Scientist: The target is a potential acrAB operon repressor from Eubacteriales: MNGTSPKYQRTHEELKKQALDLFLNKGYEASSIQEITQKTGLSVGAFYRHFASKEAIFAEIWDDYAGTNIEHTLKEVEKTTSLLSAMDYLLAENENFSKNEVTNKLYAIYASLAVSKKLNSFPHINQSSKKYRQMLYQLIKKYCTDFTEEEAMTTANAMHCLMNTYSMRNADAFQAFHFEKDAFRKCILTLLHL

The starting design is a 91-residue minibinder: MSEEELDELDEELDEELDEDEEDEGGEVARAARRLARRALRRAERQGYDVDLDPSELQAIALGFLMAINTFPSPREEVIAAFEHLLRQASR

Predicted complex (target, then binder):
Amino acid sequence: MNGTSPKYQRTHEELKKQALDLFLNKGYEASSIQEITQKTGLSVGAFYRHFASKEAIFAEIWDDYAGTNIEHTLKEVEKTTSLLSAMDYLLAENENFSKNEVTNKLYAIYASLAVSKKLNSFPHINQSSKKYRQMLYQLIKKYCTDFTEEEAMTTANAMHCLMNTYSMRNADAFQAFHFEKDAFRKCILTLLHL
Amino acid sequence: MSEEELDELDEELDEELDEDEEDEGGEVARAARRLARRALRRAERQGYDVDLDPSELQAIALGFLMAINTFPSPREEVIAAFEHLLRQASR
Repeated sequence: MNGTSPKYQRTHEELKKQALDLFLNKGYEASSIQEITQKTGLSVGAFYRHFASKEAIFAEIWDDYAGTNIEHTLKEVEKTTSLLSAMDYLLAENENFSKNEVTNKLYAIYASLAVSKKLNSFPHINQSSKKYRQMLYQLIKKYCTDFTEEEAMTTANAMHCLMNTYSMRNADAFQAFHFEKDAFRKCILTLLHL
Repeated sequence: MSEEELDELDEELDEELDEDEEDEGGEVARAARRLARRALRRAERQGYDVDLDPSELQAIALGFLMAINTFPSPREEVIAAFEHLLRQASR
């Protein structure tokens, strides 16, 4: 069947829209493929022509969401004129993410699937993360000229993981852990030798 | 002691600790605690006195765990990045 036709693409996007709505309002585990298809008027068979599983449709929803976010981040960081102003922007952005109910719900689903290793089959899900790390690496190379290539890459990786920690700290799955804003900021500055 | 021998020891110690602990916070919390313990033990074997409390270490480990799918060799690269942070955050 023609997987690139306009009708196929409209159906594909409608399935994602209805799945997202169900995941956010009813919960990921409680939502079924049958419910997604009922909201679209499609058969379960039609769903499987587009997605192999519930995890597959979530992976694509996540990639769209994270992709929009990273494009915005890259544009805003490009406007900054110093390492500290770039870090201030990123800290503020991740603070805003930590307070965003949609972000918290999507991160909770992502975390559960990642830990249970159900996302390993979706290599494109991580493109926004790769762009984020590359952005951090370029900032370090630009402003921390004493860093070796290896140190810059390792530092960028650590900073990316810290930003994930900060942005997710209010998600239900993670409320068992505590991480003060000042401790987070101290870790970032320490990594940058500031 | 070789890296392989240290990895085997860490696995054995984590199995003992997981056996003794209540499973508070579920699979995600347990995975984060395990990653935190392994990274801390490795930094301490290298002579570092890490200046972060256990709750902070576990929260940070959670963020590293979530990034694991974004690295080509996620276990080694995640642990290396976490150990780097711990070395920088040492007394």

How does it sit?

Colleague: Every structure and binding change here is computed, not measured. Binder helix 3 lays I60, L62 and M66 against a largely hydrophobic target surface that includes Y110, L162, M168, F174, F177 and F179. Helix 2 meets target V115 and F177, while helix 4 runs from target T154 to L191.

Scientist: Would M66→E leave the binder binding any differently from the starting design?

Colleague: Yes, far more weakly, by prediction. In helix 3, methionine rests against target Y110, A111 and M168. Glutamate only grazes target A173, and the pose shifts. A charge probably suits this nonpolar patch poorly.

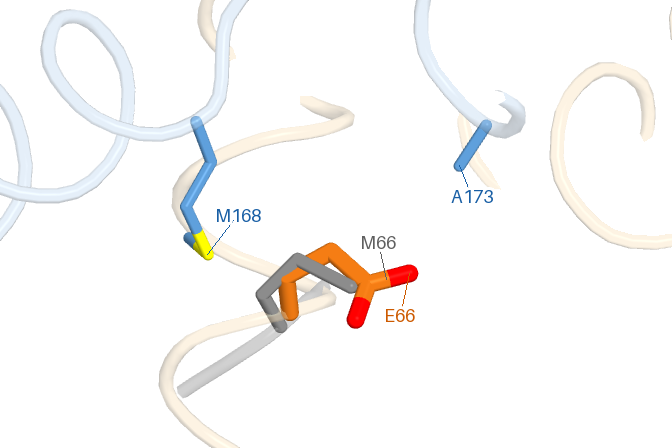
M66→E near target M168 and A173, with the old binder laid onto the new pose, the old side chain gray, the new one orange and target residues blue. Only one of the repeated predictions is pictured each time, with dashes for its possible hydrogen bonds; only those that persist from model to model count as bonds in the text.

Scientist: Verdict on L52→I, I60→S, L62→A and Q88→L?

Colleague: Predicted to be very detrimental. The mutant cannot be placed reliably. Binder I60 normally meets target L162 and F179, and binder L62 meets target F174 and F177. Shrinking both plausibly strips hydrophobic surface from helix 3, though no swap is isolated.

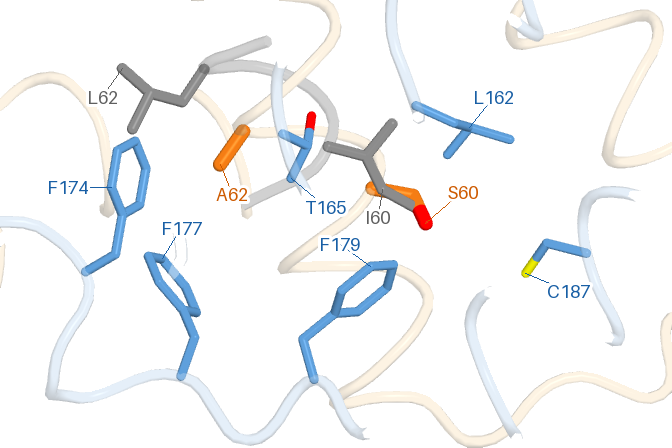
I60→S and L62→A with target L162, F174, F177 and F179.

Scientist: We are deciding what to keep, so should A81→S bind worse than the current lead?

Colleague: No, it is expected to bind about the same. Serine, like alanine, fits against target N157 and A158 from helix 4, so a small hydroxyl seems tolerated at this partly polar spot. The starting design stays.

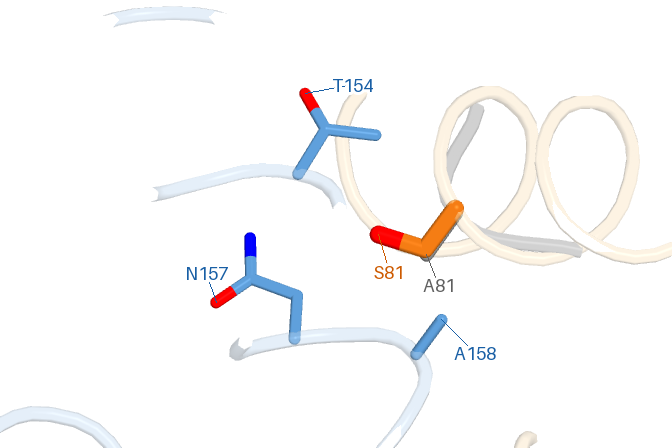
A81→S with target T154, N157 and A158.

Scientist: True or false: V28→M, L62→H, H84→M and L85→F together would favor binding.

Colleague: False; they are predicted to disfavor it heavily, and no dependable pose emerges. Methionine cannot replace the hydrogen bond from binder H84 to target T155, and histidine brings polarity to where binder L62 meets target F174 and F177. Either could contribute, as could the larger side chains at 28 and 85.

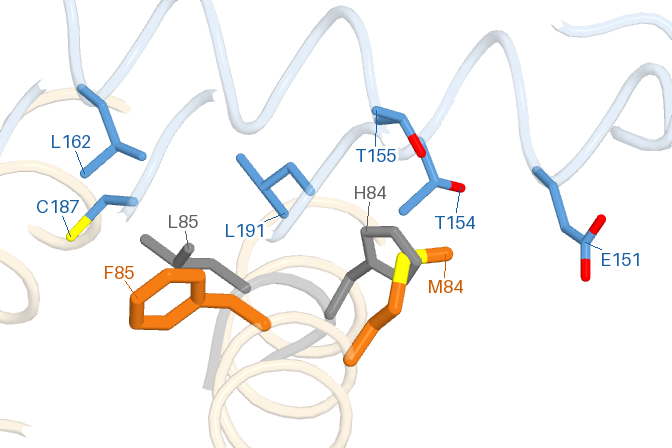
H84→M and L85→F with target T154, T155, L162, C187 and L191.

Scientist: What is the expected outcome of V28→T, M66→Y, T70→Q and A81→I?

Colleague: Likely much impaired. Binder Q70 adds a hydrogen bond to target S129, but binder Y66 keeps only target M168 from methionine's patch, and binder T28 scarcely reaches target V115. Backbone hydrogen bonds from binder I60 and G63 to target T165 also go. The losses apparently outweigh the gain.

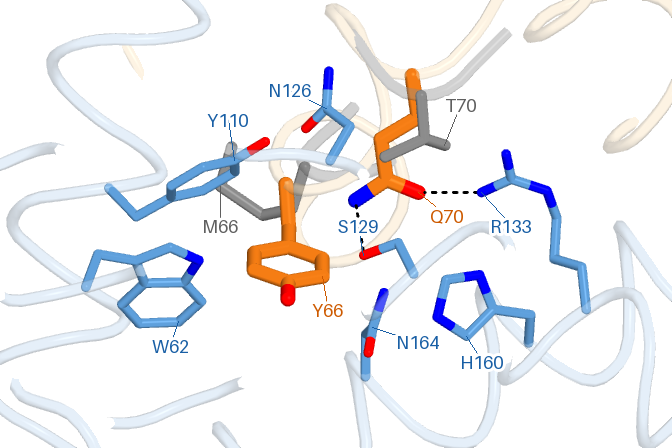
T70→Q and M66→Y with target Y110, N126, S129 and R133.

Scientist: Would E27→L, A29→T, M66→F and H84→E change binding?

Colleague: Yes, modelled binding is far weaker, with no trustworthy placement. The original residues touch target V115, F177, M168 and T155, respectively. A rigid ring may fit position 66 less well than flexible methionine, but the accompanying swaps leave that uncertain.

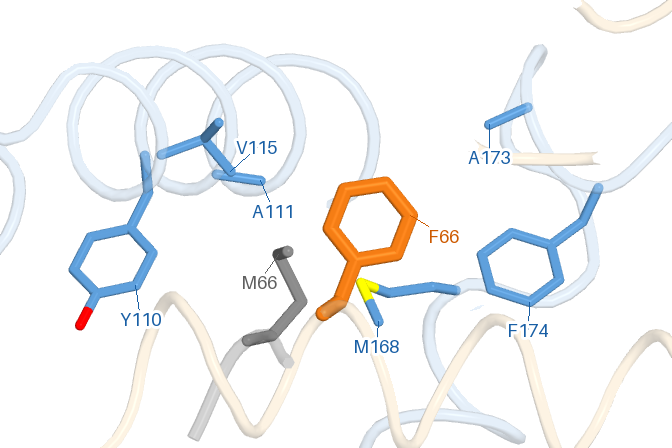
M66→F with target Y110, A111, M168 and F174.

Scientist: Verdict on G63→N?

Colleague: Detrimental, as computed. Asparagine keeps glycine's backbone hydrogen bond to target T165 and adds a bond to the backbone of target Y166. However, the pose shifts, and binder E27, V28 and S55 lose contacts. Helix 3 may lie too close here to take that side chain without moving.

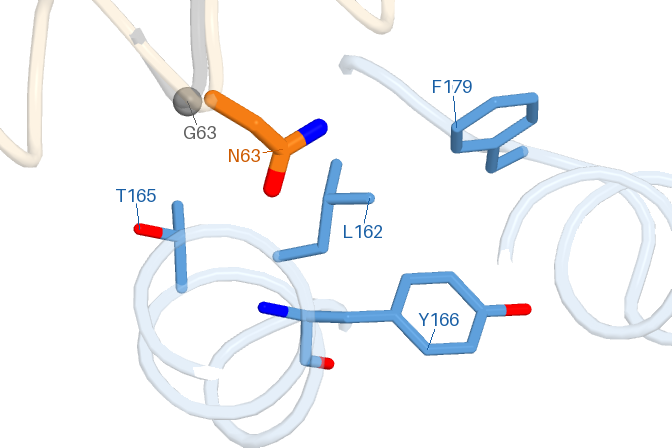
G63→N with target T165 and Y166, the old binder laid onto the new pose.

Scientist: Should the mutant with D51→N, A59→L, L62→I and L85→V bind worse than the current lead?

Colleague: Yes, far worse in the prediction. Binder I62 keeps leucine's partners and L59 gains contacts, but binder V85 loses target L162 and C187, and binder S55 loses its hydrogen bond to target H178. Valine's short reach or crowding at 59 could be responsible.

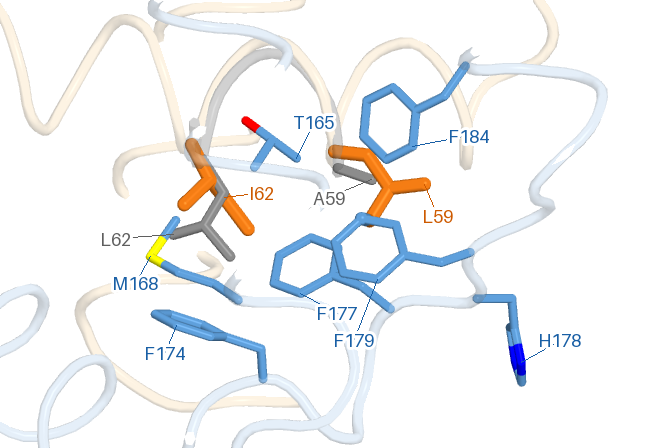
A59→L and L62→I with target T165, F174, F177 and F179.

Scientist: True or false: Q88→A would favor binding.

Colleague: True, by prediction, and this mutant becomes the current lead. Glutamine in helix 4 only skims target T190, L191 and H193. Alanine settles against the first two, and binder H84 nestles against target T155. A small nonpolar side chain probably lets the helix approach more closely.

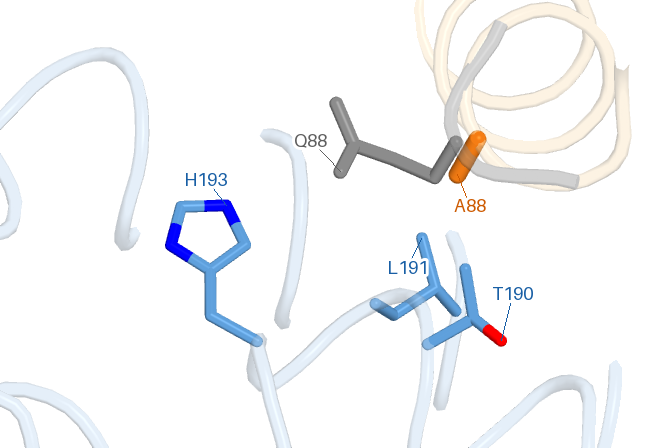
Q88→A with target T190, L191 and H193.

Scientist: Give me the expected outcome of E27→N, A29→S, I60→M and A88→S.

Colleague: Likely impaired relative to the new lead. Binder M60 keeps target F179 but loses L162, binder S88 loses target T190, and binder N27 only brushes target V115. Thinner nonpolar contact across these helices is a plausible cause.

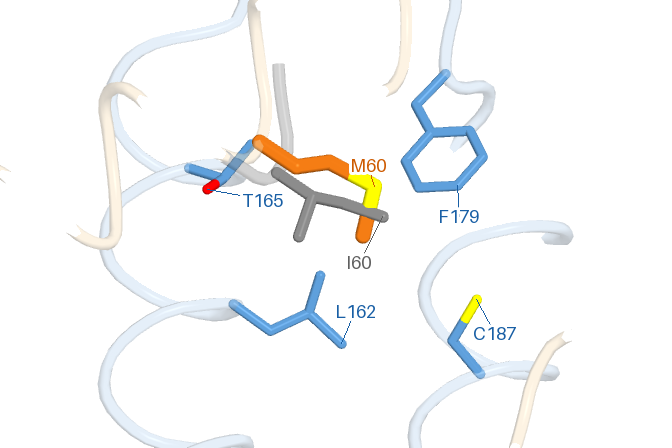
I60→M with target L162, T165 and F179.

Scientist: Would A32→R make the binder bind any differently?

Colleague: Yes, more weakly, as modelled. Alanine in helix 2 lies against target F177, whereas arginine merely grazes target A173. The pose shifts and binder E27 and V28 lose contacts, although binder D51 gains a salt bridge to target K186. A long, charged side chain seems a poor fit beside that ring.

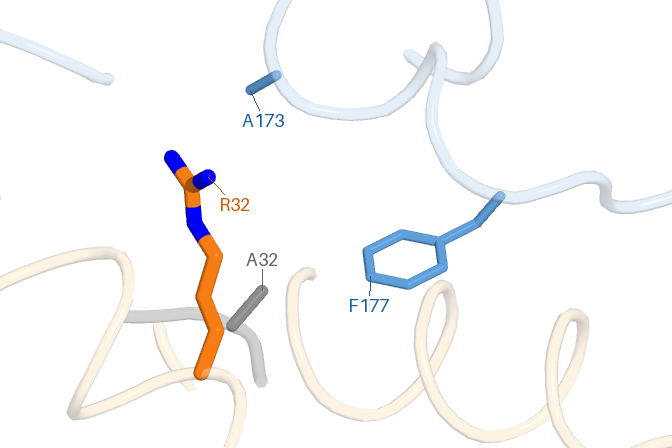
A32→R with target A173 and F177.

Scientist: Verdict on A39→M?

Colleague: Predicted to be beneficial, so it joins A88 in the current lead. Neither side chain at this helix 2 position holds a target contact. Elsewhere, binder L62 gains target A173 and binder M66 gains target F174, while binder G63 loses its bond to target T165. The contacts offer no direct explanation.

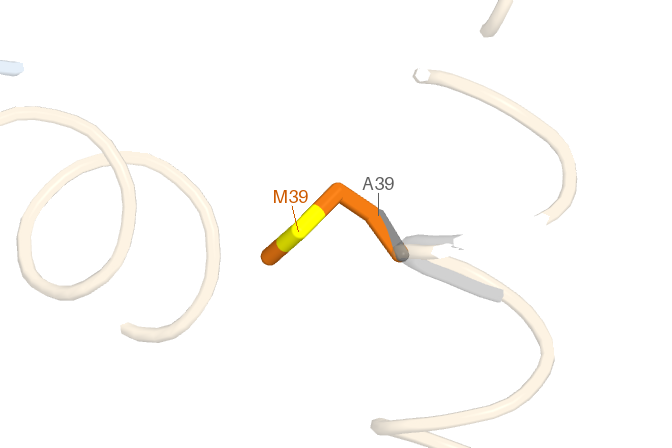
A39→M, with no target residue close enough to draw.

Scientist: Should V28→G, Q58→E, A59→L and A88→F make binding worse?

Colleague: Yes, it is expected to be far worse. The pose shifts, binder E58 and L59 both lose target F177, binder G28 hardly reaches the target, and binder F88 loses target L191. Bulk in place of the close-fitting alanines may push the helices away, though the swaps cannot be separated.

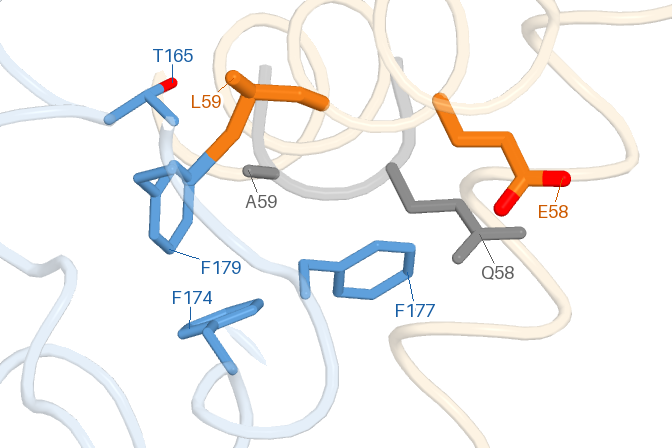
A59→L and Q58→E with target T165, F177 and F179.

Scientist: True or false: A32→T, L52→F, A59→V and A80→G would favor binding.

Colleague: False; computed binding is strongly disfavored. Binder F52, in a loop, gains a firmer contact with target C187, but binder T32 and V59 both lose target F177. Branched side chains may fit poorly there, and threonine, valine and glycine all favor a helix less than alanine does.

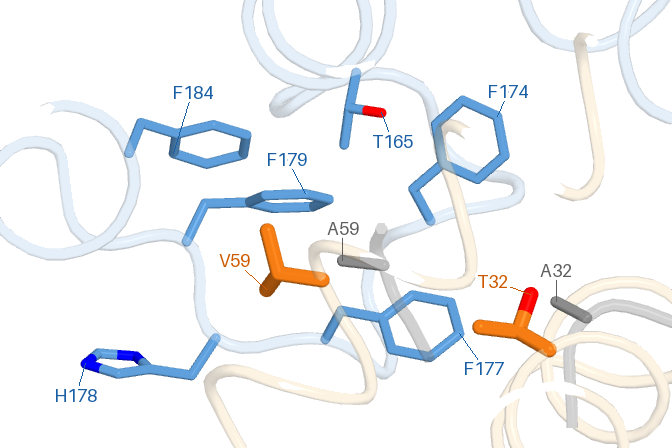
A59→V and A32→T with target F174, F177 and F179.

Scientist: What outcome is expected for L85→W?

Colleague: Likely impaired. In helix 4, tryptophan keeps leucine's contacts with target L162 and L191 and adds C187, so the contacts don't explain the decline. The large ring may simply be awkward to accommodate.

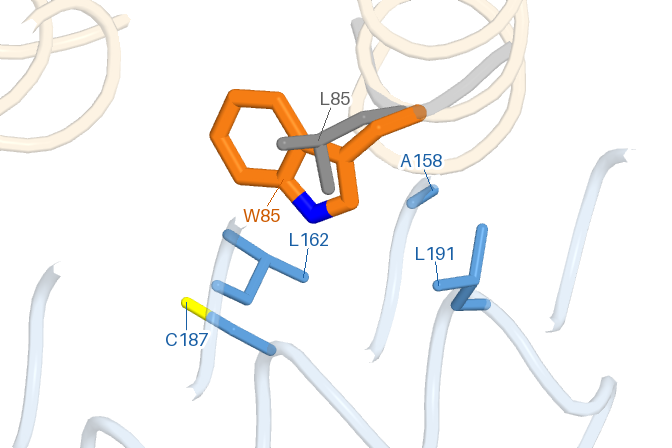
L85→W with target L162, C187 and L191.

Scientist: Would L9→E, L35→F, D53→E and A89→M change binding?

Colleague: Yes, predicted binding is stronger, and all four enter the current lead. None of the old residues has a lasting target contact. Of the new ones, only M89 in helix 4 does, reaching target K186, C187 and T190. Binder M66 and N69 also gain target A114, while binder E27 loses target V115. Methionine's reach plausibly extends the interface, but its share is not isolated.

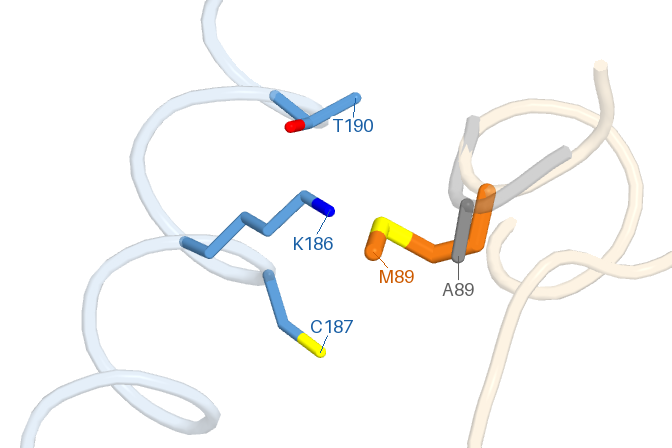
A89→M with target K186, C187 and T190.

Scientist: Verdict on A29→H, A59→Q, E77→N and L85→R?

Colleague: Very detrimental in the prediction, with no reliable bound arrangement. In the lead, binder A59 sits against target F177 and F179, and binder L85 against target L162, C187 and L191. Larger polar or charged groups probably suit neither patch. Binder A29 and E77 have only glancing contacts to lose.

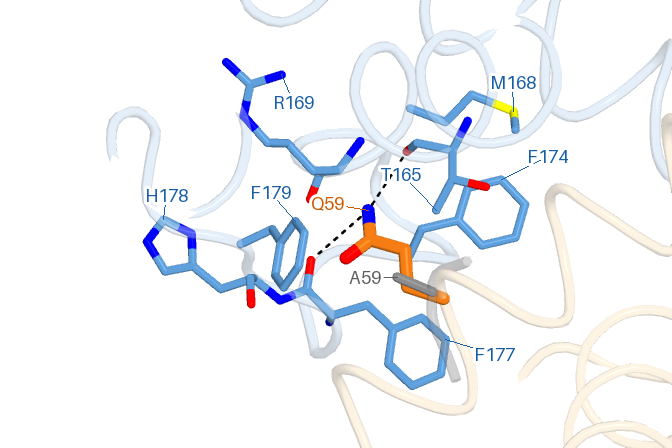
A59→Q with target T165, F177 and F179.

Scientist: Which design comes out best overall?

Colleague: The one carrying L9→E, L35→F, A39→M, D53→E, Q88→A and A89→M. It is predicted to bind far better than the start, with a confidently modelled interface. Its sequence is: MSEEELDEEDEELDEELDEDEEDEGGEVARAARRFARRMLRRAERQGYDVDLEPSELQAIALGFLMAINTFPSPREEVIAAFEHLLRAMSR

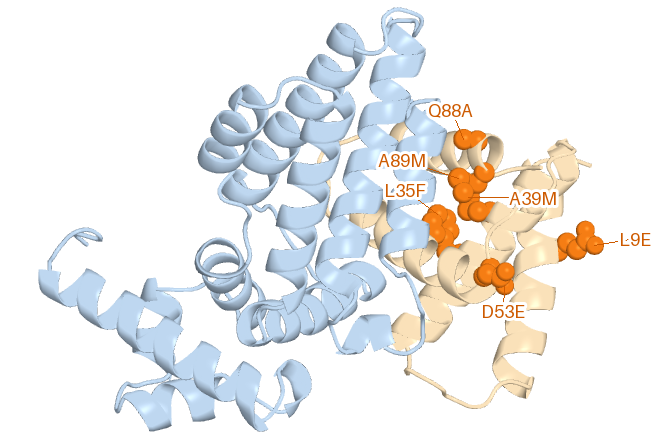
The final complex, with the target pale blue, the binder pale orange and side chains that differ from the start as orange spheres.

Scientist: What does this target want from a binder?

Colleague: The predictions favor a hydrophobic helix 3, with binder I60 against target L162 and F179, binder L62 against target F174, and flexible binder M66 against target Y110, A111 and M168. On helix 4, they favor H84 hydrogen-bonding to target T155, a medium-sized L85 and possibly the longer reach of M89.

They also favor small side chains where the binder comes close: alanine at 32 and 88, probably alanine at 59, glycine at 63, and alanine or serine at 81. Methionine at 39 is favored without steadily touching the target. They argue against charge on the nonpolar patches and bulk at the snug positions, even when a swap adds contacts of its own.